Tuning a minibinder against a halobacterial acyl-CoA thioesterase

The target is an acyl-CoA thioesterase from Halobacteria: MGNAGGGTERDLCITVIFRVMFEHEWKCHWGQVDPAGIAYYPRLVDAMHEAGEEFMESIGISYMDVNEFDMDLPLVAMDMEFRKPVFVGDTISIEVEPDIGTKSLGFDFTARHEDGEIAFEGHEQHVCVDKNKQSMVIPDKVRDPLEEAIE

The starting design is an 85-residue minibinder: SNKRRPNFIIILPNGKTMDISLQLDKNGKLVAFIRTSDGDDYAVKEEDLPDFLFDYLIDLGYSEDDSRELTRQITAVVRENAKLL

Predicted starting complex, target first:
């Protein structure tokens, strides 16, 4: 067994985990800013939520599919941390990573300026419920595309 | 517009990680967005990547020889997978 400073090529290896991340592009327009030209925070909340909806659409799960499955995914919690301001005319890229549980669906969001600086980070937590508003296991028709998107 | 892009999690021998996302800028040049497990964020142009990695690894406490080797390994992964863009 080599020591911590032992220098064989086999002891000095990185591990690489490859994945493909969904991104939603969002441009800040005049109607979304204060007098200083800085995006008003509720507009960024809307952009974050839209990114989650666009992600679900991209894997084939639309609002029509949720309705036809006699299920709903109400939002039960969210948080955001604002970093670098977003100015009118800026384009940000919002990365979406799903976190699927047995009866819950979370989304982690990272929004970046074109130069790579983080504009905001956030999380949305949804719970899968039936028509009686009782929690239920996420159906395979929804779970399977989500699990494939993570892989 | 919406898209999917390559994202790599590099696990260094000391257990620290780098989450690396690749993107082309407006001029078609590769930029690596790197988030470290220490919570730091960097945006690094491809041409600067080897120097950035070497300096970062030295600051983590790797020897010069080890930093050079890890830089070579990480740079190779980035360049190979940039072809997906």
């Amino acid at each position: 067994m080599g020591n911590a400073g032992g220098g064989t090529e086999r002891d000095l290896c990185i591990t690489v985990i490859f994945r493909v991340m969904f991104e939603h592009e969002w441009k800040c327009h005049w109607g979304q800013v204060d007098p200083a030209g800085i995006a008003y925070y509720p507009r960024l909340v809307d952009a974050m939520h839209e990114a989650g909806e666009e992600f679900m659409e991209s894997i084939g799960i639309s609002y029509m599919d949720v309705n036809e499955f006699d299920m709903d995914l109400p939002l039960v919690a969210m948080d955001m941390e604002f970093r670098k301001p977003v100015f009118v005319g800026d384009t940000i890229s919002i990365e979406v990573e799903p976190d699927i549980g047995t009866k819950s669906l979370g989304f982690d969001f990272t929004a970046r300026h074109e130069d790579g600086e983080i504009a905001f980070e956030g999380h949305e937590q949804h719970v899968c419920v039936d028509k009686n508003k009782q929690s239920m296991v996420i159906p395979d028709k929804v779970r399977d595309p989500l699990e494939e998107a993570i892989e | 517009s919406n898209k999917r892009r390559p994202n790599f999690i590099i696990i260094l021998p000391n257990g620290k990680t780098m989450d690396i996302s690749l993107q082309l800028d407006k001029n078609g040049k590769l930029v690596a967005f790197i988030r470290t497990s220490d919570g730091d964020d960097y945006a690094v142009k491809e041409e600067d990547l080897p120097d950035f990695l070497f300096d970062y690894l030295i600051d983590l406490g790797y020897s010069e020889d080890d930093s050079r080797e890890l830089t070579r390994q990480i740079t190779a992964v980035v360049r190979e997978n940039a072809k997906l863009l």

The binder's first strand pairs, backbone to backbone, with the target strand running from Thr15 to Glu25. Its second helix covers target Leu12, Ile14, Val16 and Phe18, while its third and fourth strands face a more polar patch around target Arg112, Gly116 and Glu121.

All structures and binding outcomes here are computed, not measured. Each trial makes replacements in the reference, the best design so far, and is compared with it.

Q: How would you describe the impact of Phe33 to Ser on binding?

A: Strongly positive, by prediction. In the binder's third strand, Phe33 rests against target Arg112 and Gly116. Serine keeps the arginine contact and hydrogen-bonds to the glycine's backbone, suggesting that a small polar group suits this spot. Nearby, binder Asp41 switches its salt bridge from target Arg112 to Arg83, and binder Gln23 bonds to the backbone of target His113. This variant becomes the reference.

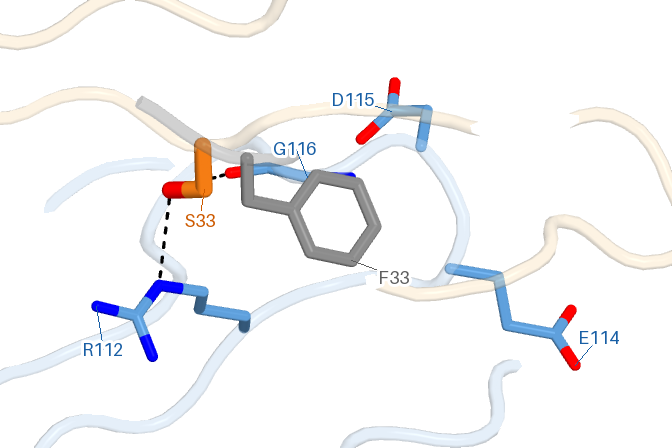
Phe33 to Ser near target Arg112 and Gly116, with the old side chain gray, the new one orange and target residues blue. The close-ups each come from a single predicted structure, whose polar contacts are dashed; a bond that most other predictions lack is treated as absent in the text.

Q: Is the variant with Ser33 to Phe and Asn81 to Met a stronger or weaker binder than the reference?

A: Much weaker, the prediction says. Binder position 81 touches target Phe18 either way. Restoring phenylalanine removes the hydrogen bonds to target Gly116 and His113 and the bridge to Arg83, so that reversal is the likely cause.

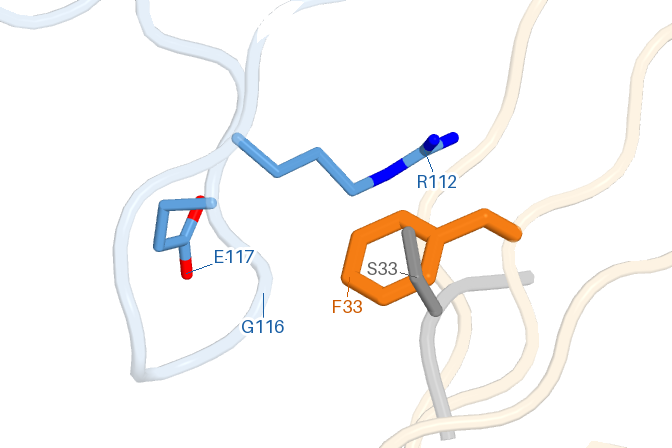
Ser33 to Phe beside target Arg112, Gly116 and Glu117.

Q: Do Ala43 to Gln and Asp66 to Glu weaken binding?

A: Yes, predicted binding falls sharply. On the binder's fourth strand, Gln43 bonds to the backbone of target Gly116 while binder Ser33 loses its bond there, hinting at competition. The bridge to target Arg83 also goes. Binder position 66 still touches target Leu12, though its share of the loss is unknown.

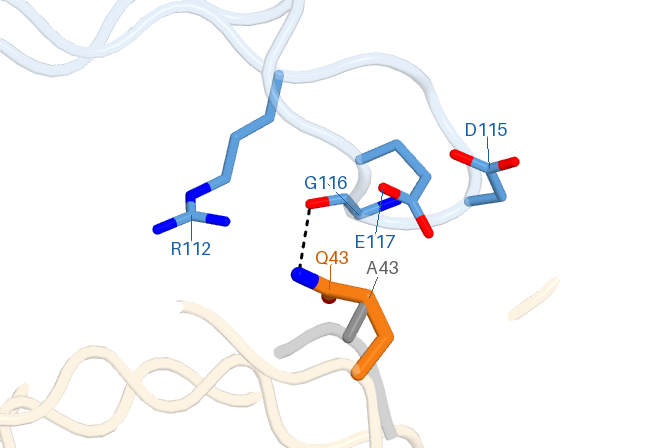
Ala43 to Gln beside target Gly116 and Glu117.

Q: Would Ser33 to Ile with Asp66 to Gln be a step backward?

A: Yes, modelled binding worsens. Binder Gln66 stays against target Leu12. Isoleucine touches target Arg112 and Gly116 but has no hydroxyl to supply serine's hydrogen bond, a plausible reason for the decline.

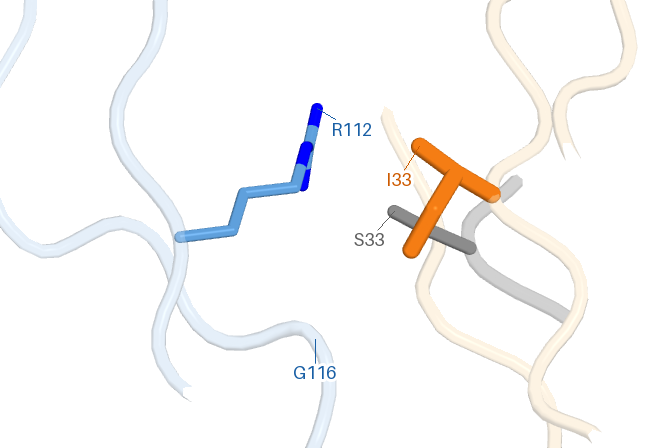
Ser33 to Ile beside target Arg112 and Gly116.

Q: Will the target be bound less tightly after Phe8 to Tyr?

A: No, about equally tightly in the prediction. This first-strand position keeps target Phe18 but loses Val16, while binder Pro6 and Leu84 gain contact with that same phenylalanine. The changes may cancel, and the reference stays.

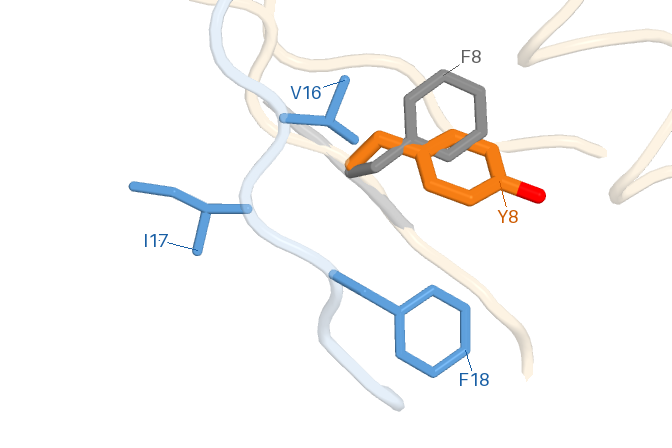
Phe8 to Tyr beside target Val16 and Phe18.

Q: What is the impact of Arg4 to Val with Arg35 to His?

A: Strongly negative, as computed. Binder position 4 still touches target Val20. In the third strand, histidine makes no lasting contact, whereas arginine forms a salt bridge with target Glu121 and a hydrogen bond with target Thr110. Losing that long, charged side chain is the likelier cause.

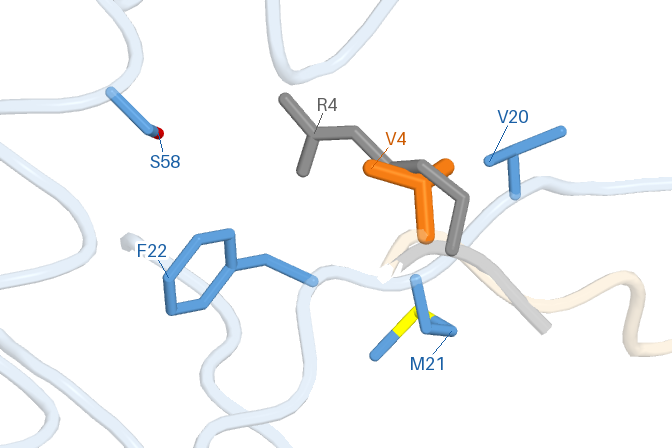
Arg4 to Val beside target Val20 and Phe22.

Q: Do Arg4 to Gln, Ile11 to Gly and Ser63 to Trp make a stronger or weaker binder?

A: Neither, it is predicted to be on par with the reference. Binder Gln4 still meets target Val20. Binder Gly11 gives up side-chain packing against target Thr15 but preserves the backbone hydrogen bond, which may matter more. The binder's loop position 63 has no steady partner on the target either way. None is kept.

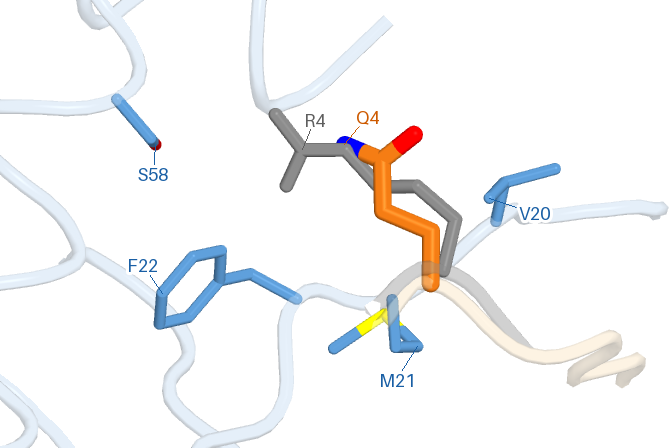
Arg4 to Gln beside target Val20 and Phe22.

Q: Do Pro13 to Ala and Lys26 to Glu weaken binding?

A: No, modelled binding looks unaffected. Both sit in binder loops. Position 13 goes from grazing target Leu12 and Cys13 to touching Asp11, and the new glutamate lies near the like-charged target Glu114. Some contacts with target Ile14 vanish, with no evident net cost. The reference stands.

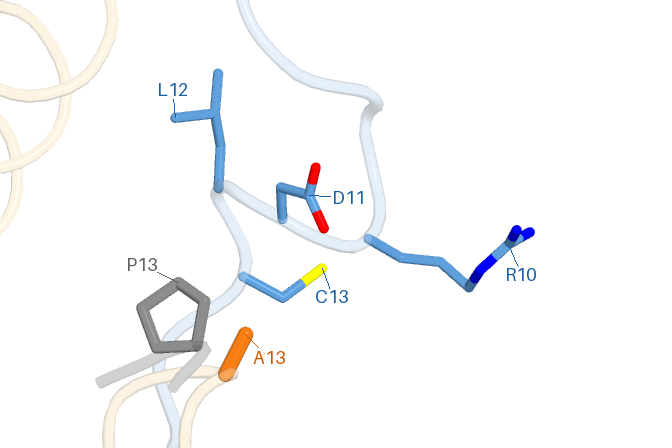
Pro13 to Ala beside target Asp11, Leu12 and Cys13.

Q: Would Arg5 to Lys with Phe8 to Pro be a step backward?

A: No, a predicted step forward. Lysine preserves arginine's backbone bond to target Met21 and its salt bridge with target Glu23. Proline keeps target Phe18 and loses Val16, while binder Pro6 and Ile9 gain packing against target Phe18 and Ile17, respectively. The strand may sit better, but neither replacement can be credited alone. Both join Ser33 in the reference.

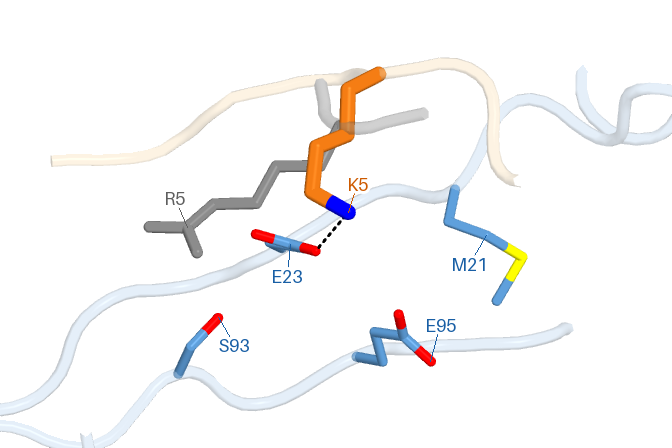
Arg5 to Lys beside target Met21, Glu23 and Glu95.

Q: Will the target be bound less tightly after Ile11 to Val, Ser21 to Lys and Ser33 to Leu?

A: Yes, far less tightly, by prediction. Binder Val11 loses touch with target Ile17. On the binder's second strand, Lys21 bridges to target Glu23 and Glu95 but approaches the positive Arg112. Leucine forfeits serine's hydrogen bonds to target Arg112 and Gly116. Blame cannot be divided, but a hydrophobic residue at binder position 33 again accompanies a loss.

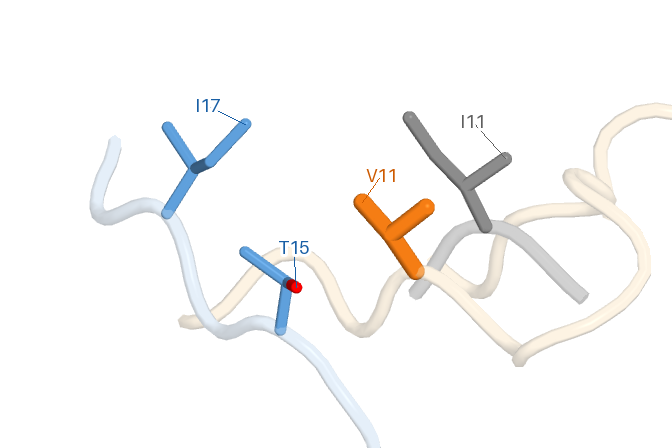
Ile11 to Val beside target Thr15 and Ile17.

Q: How would you describe the impact of Pro13 to Val, Asp66 to Leu and Leu70 to Trp?

A: Very negative, as modelled. In the reference, all three binder positions touch target Leu12. The variant cannot be placed reliably on the target, so there are no new contacts to explain the result.

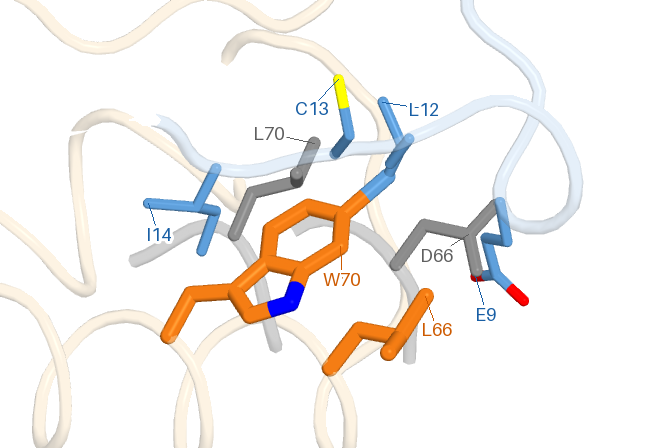
Leu70 to Trp and Asp66 to Leu near target Leu12 and Ile14.

Q: Is the variant with Ile11 to Phe and Asp65 to Asn stronger or weaker than the reference?

A: Neither, predicted binding is about level. Phenylalanine reproduces isoleucine's backbone bond to target Thr15 and its packing against target Thr15 and Ile17. Binder position 65 makes no lasting contact in either form. Neither replacement is retained.

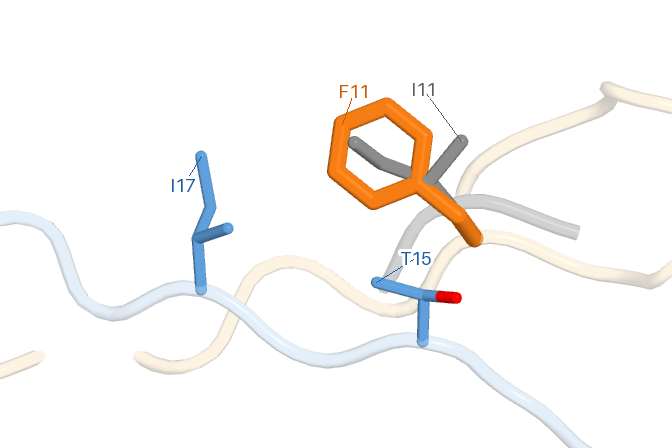
Ile11 to Phe beside target Thr15 and Ile17.

Q: Do Lys5 to Ser and Ile10 to Ala weaken binding?

A: Yes, they are predicted to. Serine keeps the backbone pairing but loses lysine's salt bridge to target Glu23, although binder Lys3 picks one up. Alanine only brushes the surface where isoleucine packs against target Ile14 and Val16. Either shortening could be responsible.

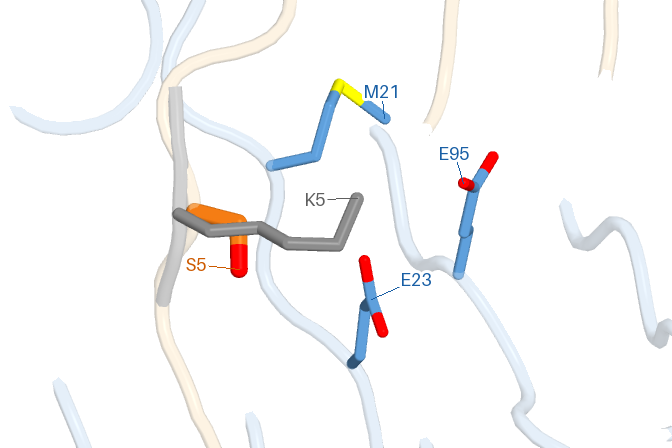
Lys5 to Ser beside target Met21, Glu23 and Glu95.

Q: Would Arg4 to Met, Pro6 to Glu and Phe52 to Trp set the binder back?

A: No, computed binding improves. Arginine touches target Val20 and Phe22 and bonds to the backbone of Ala149. Methionine instead lies against target Met21, Phe22 and Ala149, a plausible hydrophobic match. Binder Glu6 keeps target Phe18, and binder Trp52 has no steady target contact. Binder Lys5 also gains a salt bridge to target Glu95. All three replacements enter the reference, with their separate contributions unknown.

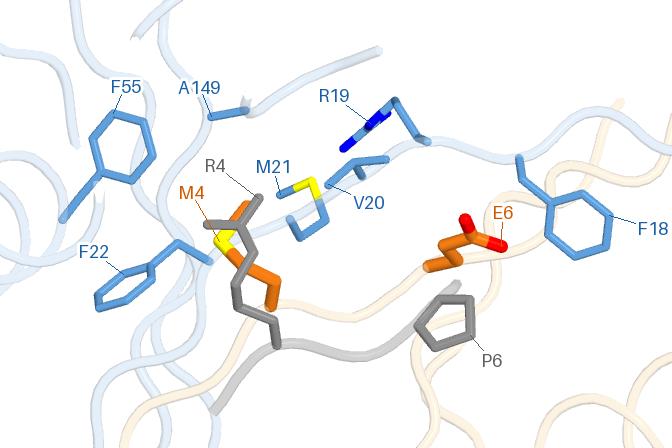
Arg4 to Met and Pro6 to Glu beside target Phe18, Met21, Phe22 and Ala149.

Q: Will the target be held less tightly after Leu70 to Asp?

A: No, about as tightly, by prediction. This second-helix position trades packing against target Leu12 for a salt bridge with target Arg10 and contact with Ile14. Binder Gln73 loses its hydrogen bonds to the target backbone, so gains and losses may balance. The reference keeps leucine.

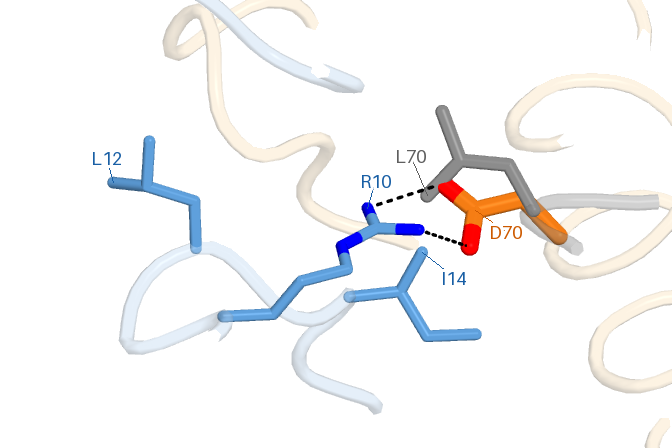
Leu70 to Asp beside target Arg10, Leu12 and Ile14.

Q: What impact do Asp19 to Trp, Ser21 to Glu and Gln73 to Ala have?

A: A negative one, as predicted. Tryptophan exchanges a salt bridge with target Arg19 for packing against target Met21. Where serine hydrogen-bonds to target Glu95 and Arg112, glutamate bridges to the arginine but sits near the negative target Glu23 and Glu95. Alanine loses glutamine's bonds to the backbone of target Leu12 and Ile14. Those bonds also vanish in the previous trial without net harm, so the charge changes may matter more.

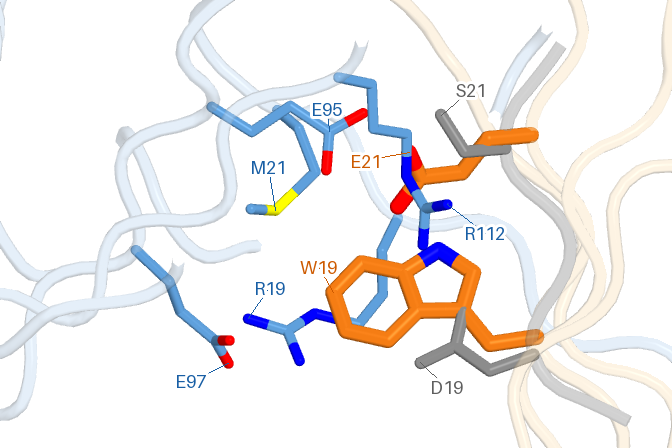
Ser21 to Glu and Asp19 to Trp beside target Arg19, Met21, Glu95 and Arg112.

Q: Do Lys5 to Pro and Asp19 to Glu give a stronger or weaker binder?

A: Much weaker, as modelled. Glutamate preserves the salt bridge with target Arg19. Proline retains a backbone bond to target Met21 but cannot replace lysine's bridges to target Glu23 and Glu95, the likeliest source of the loss.

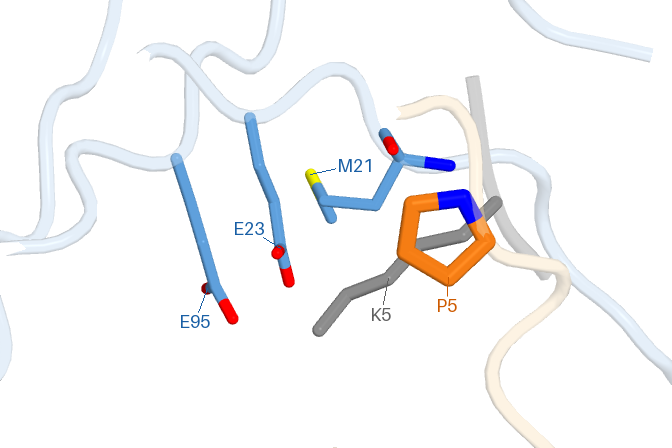
Lys5 to Pro beside target Met21, Glu23 and Glu95.

The best design overall carries Arg4 to Met, Arg5 to Lys, Pro6 to Glu, Phe8 to Pro, Phe33 to Ser and Phe52 to Trp. It is predicted to bind far better than the start, with a confidently modelled interface.

Its sequence is: SNKMKENPIIILPNGKTMDISLQLDKNGKLVASIRTSDGDDYAVKEEDLPDWLFDYLIDLGYSEDDSRELTRQITAVVRENAKLL

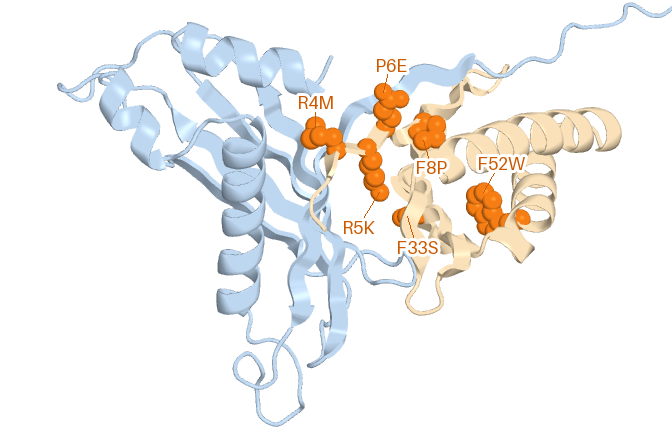
The final complex, with the target pale blue, the binder pale orange and side chains that differ from the start as orange spheres.

So what does this target want? The predictions favor a binder strand paired along target Thr15 to Glu23, with a positive side chain at binder position 5 facing target Glu23 and Glu95. The best design also sets hydrophobic Met4 against target Phe22, Pro8 against target Phe18, and Ile10 against target Ile14 and Val16. Binder position 11 appears tolerant, accepting glycine or phenylalanine.

At the polar patch, the clearest preference is for a small hydrogen-bonding serine at binder position 33. The predictions also appear to favor a small residue at binder position 43, arginine at 35 to reach target Glu121, an acid at 19 for target Arg19, and neutral serine at 21 between opposite charges, though these lessons come from combined replacements. They argue against hydrophobic bulk at binder position 33, removing the positive charge at 5 or 35, and making several bulky hydrophobic replacements at once around target Leu12.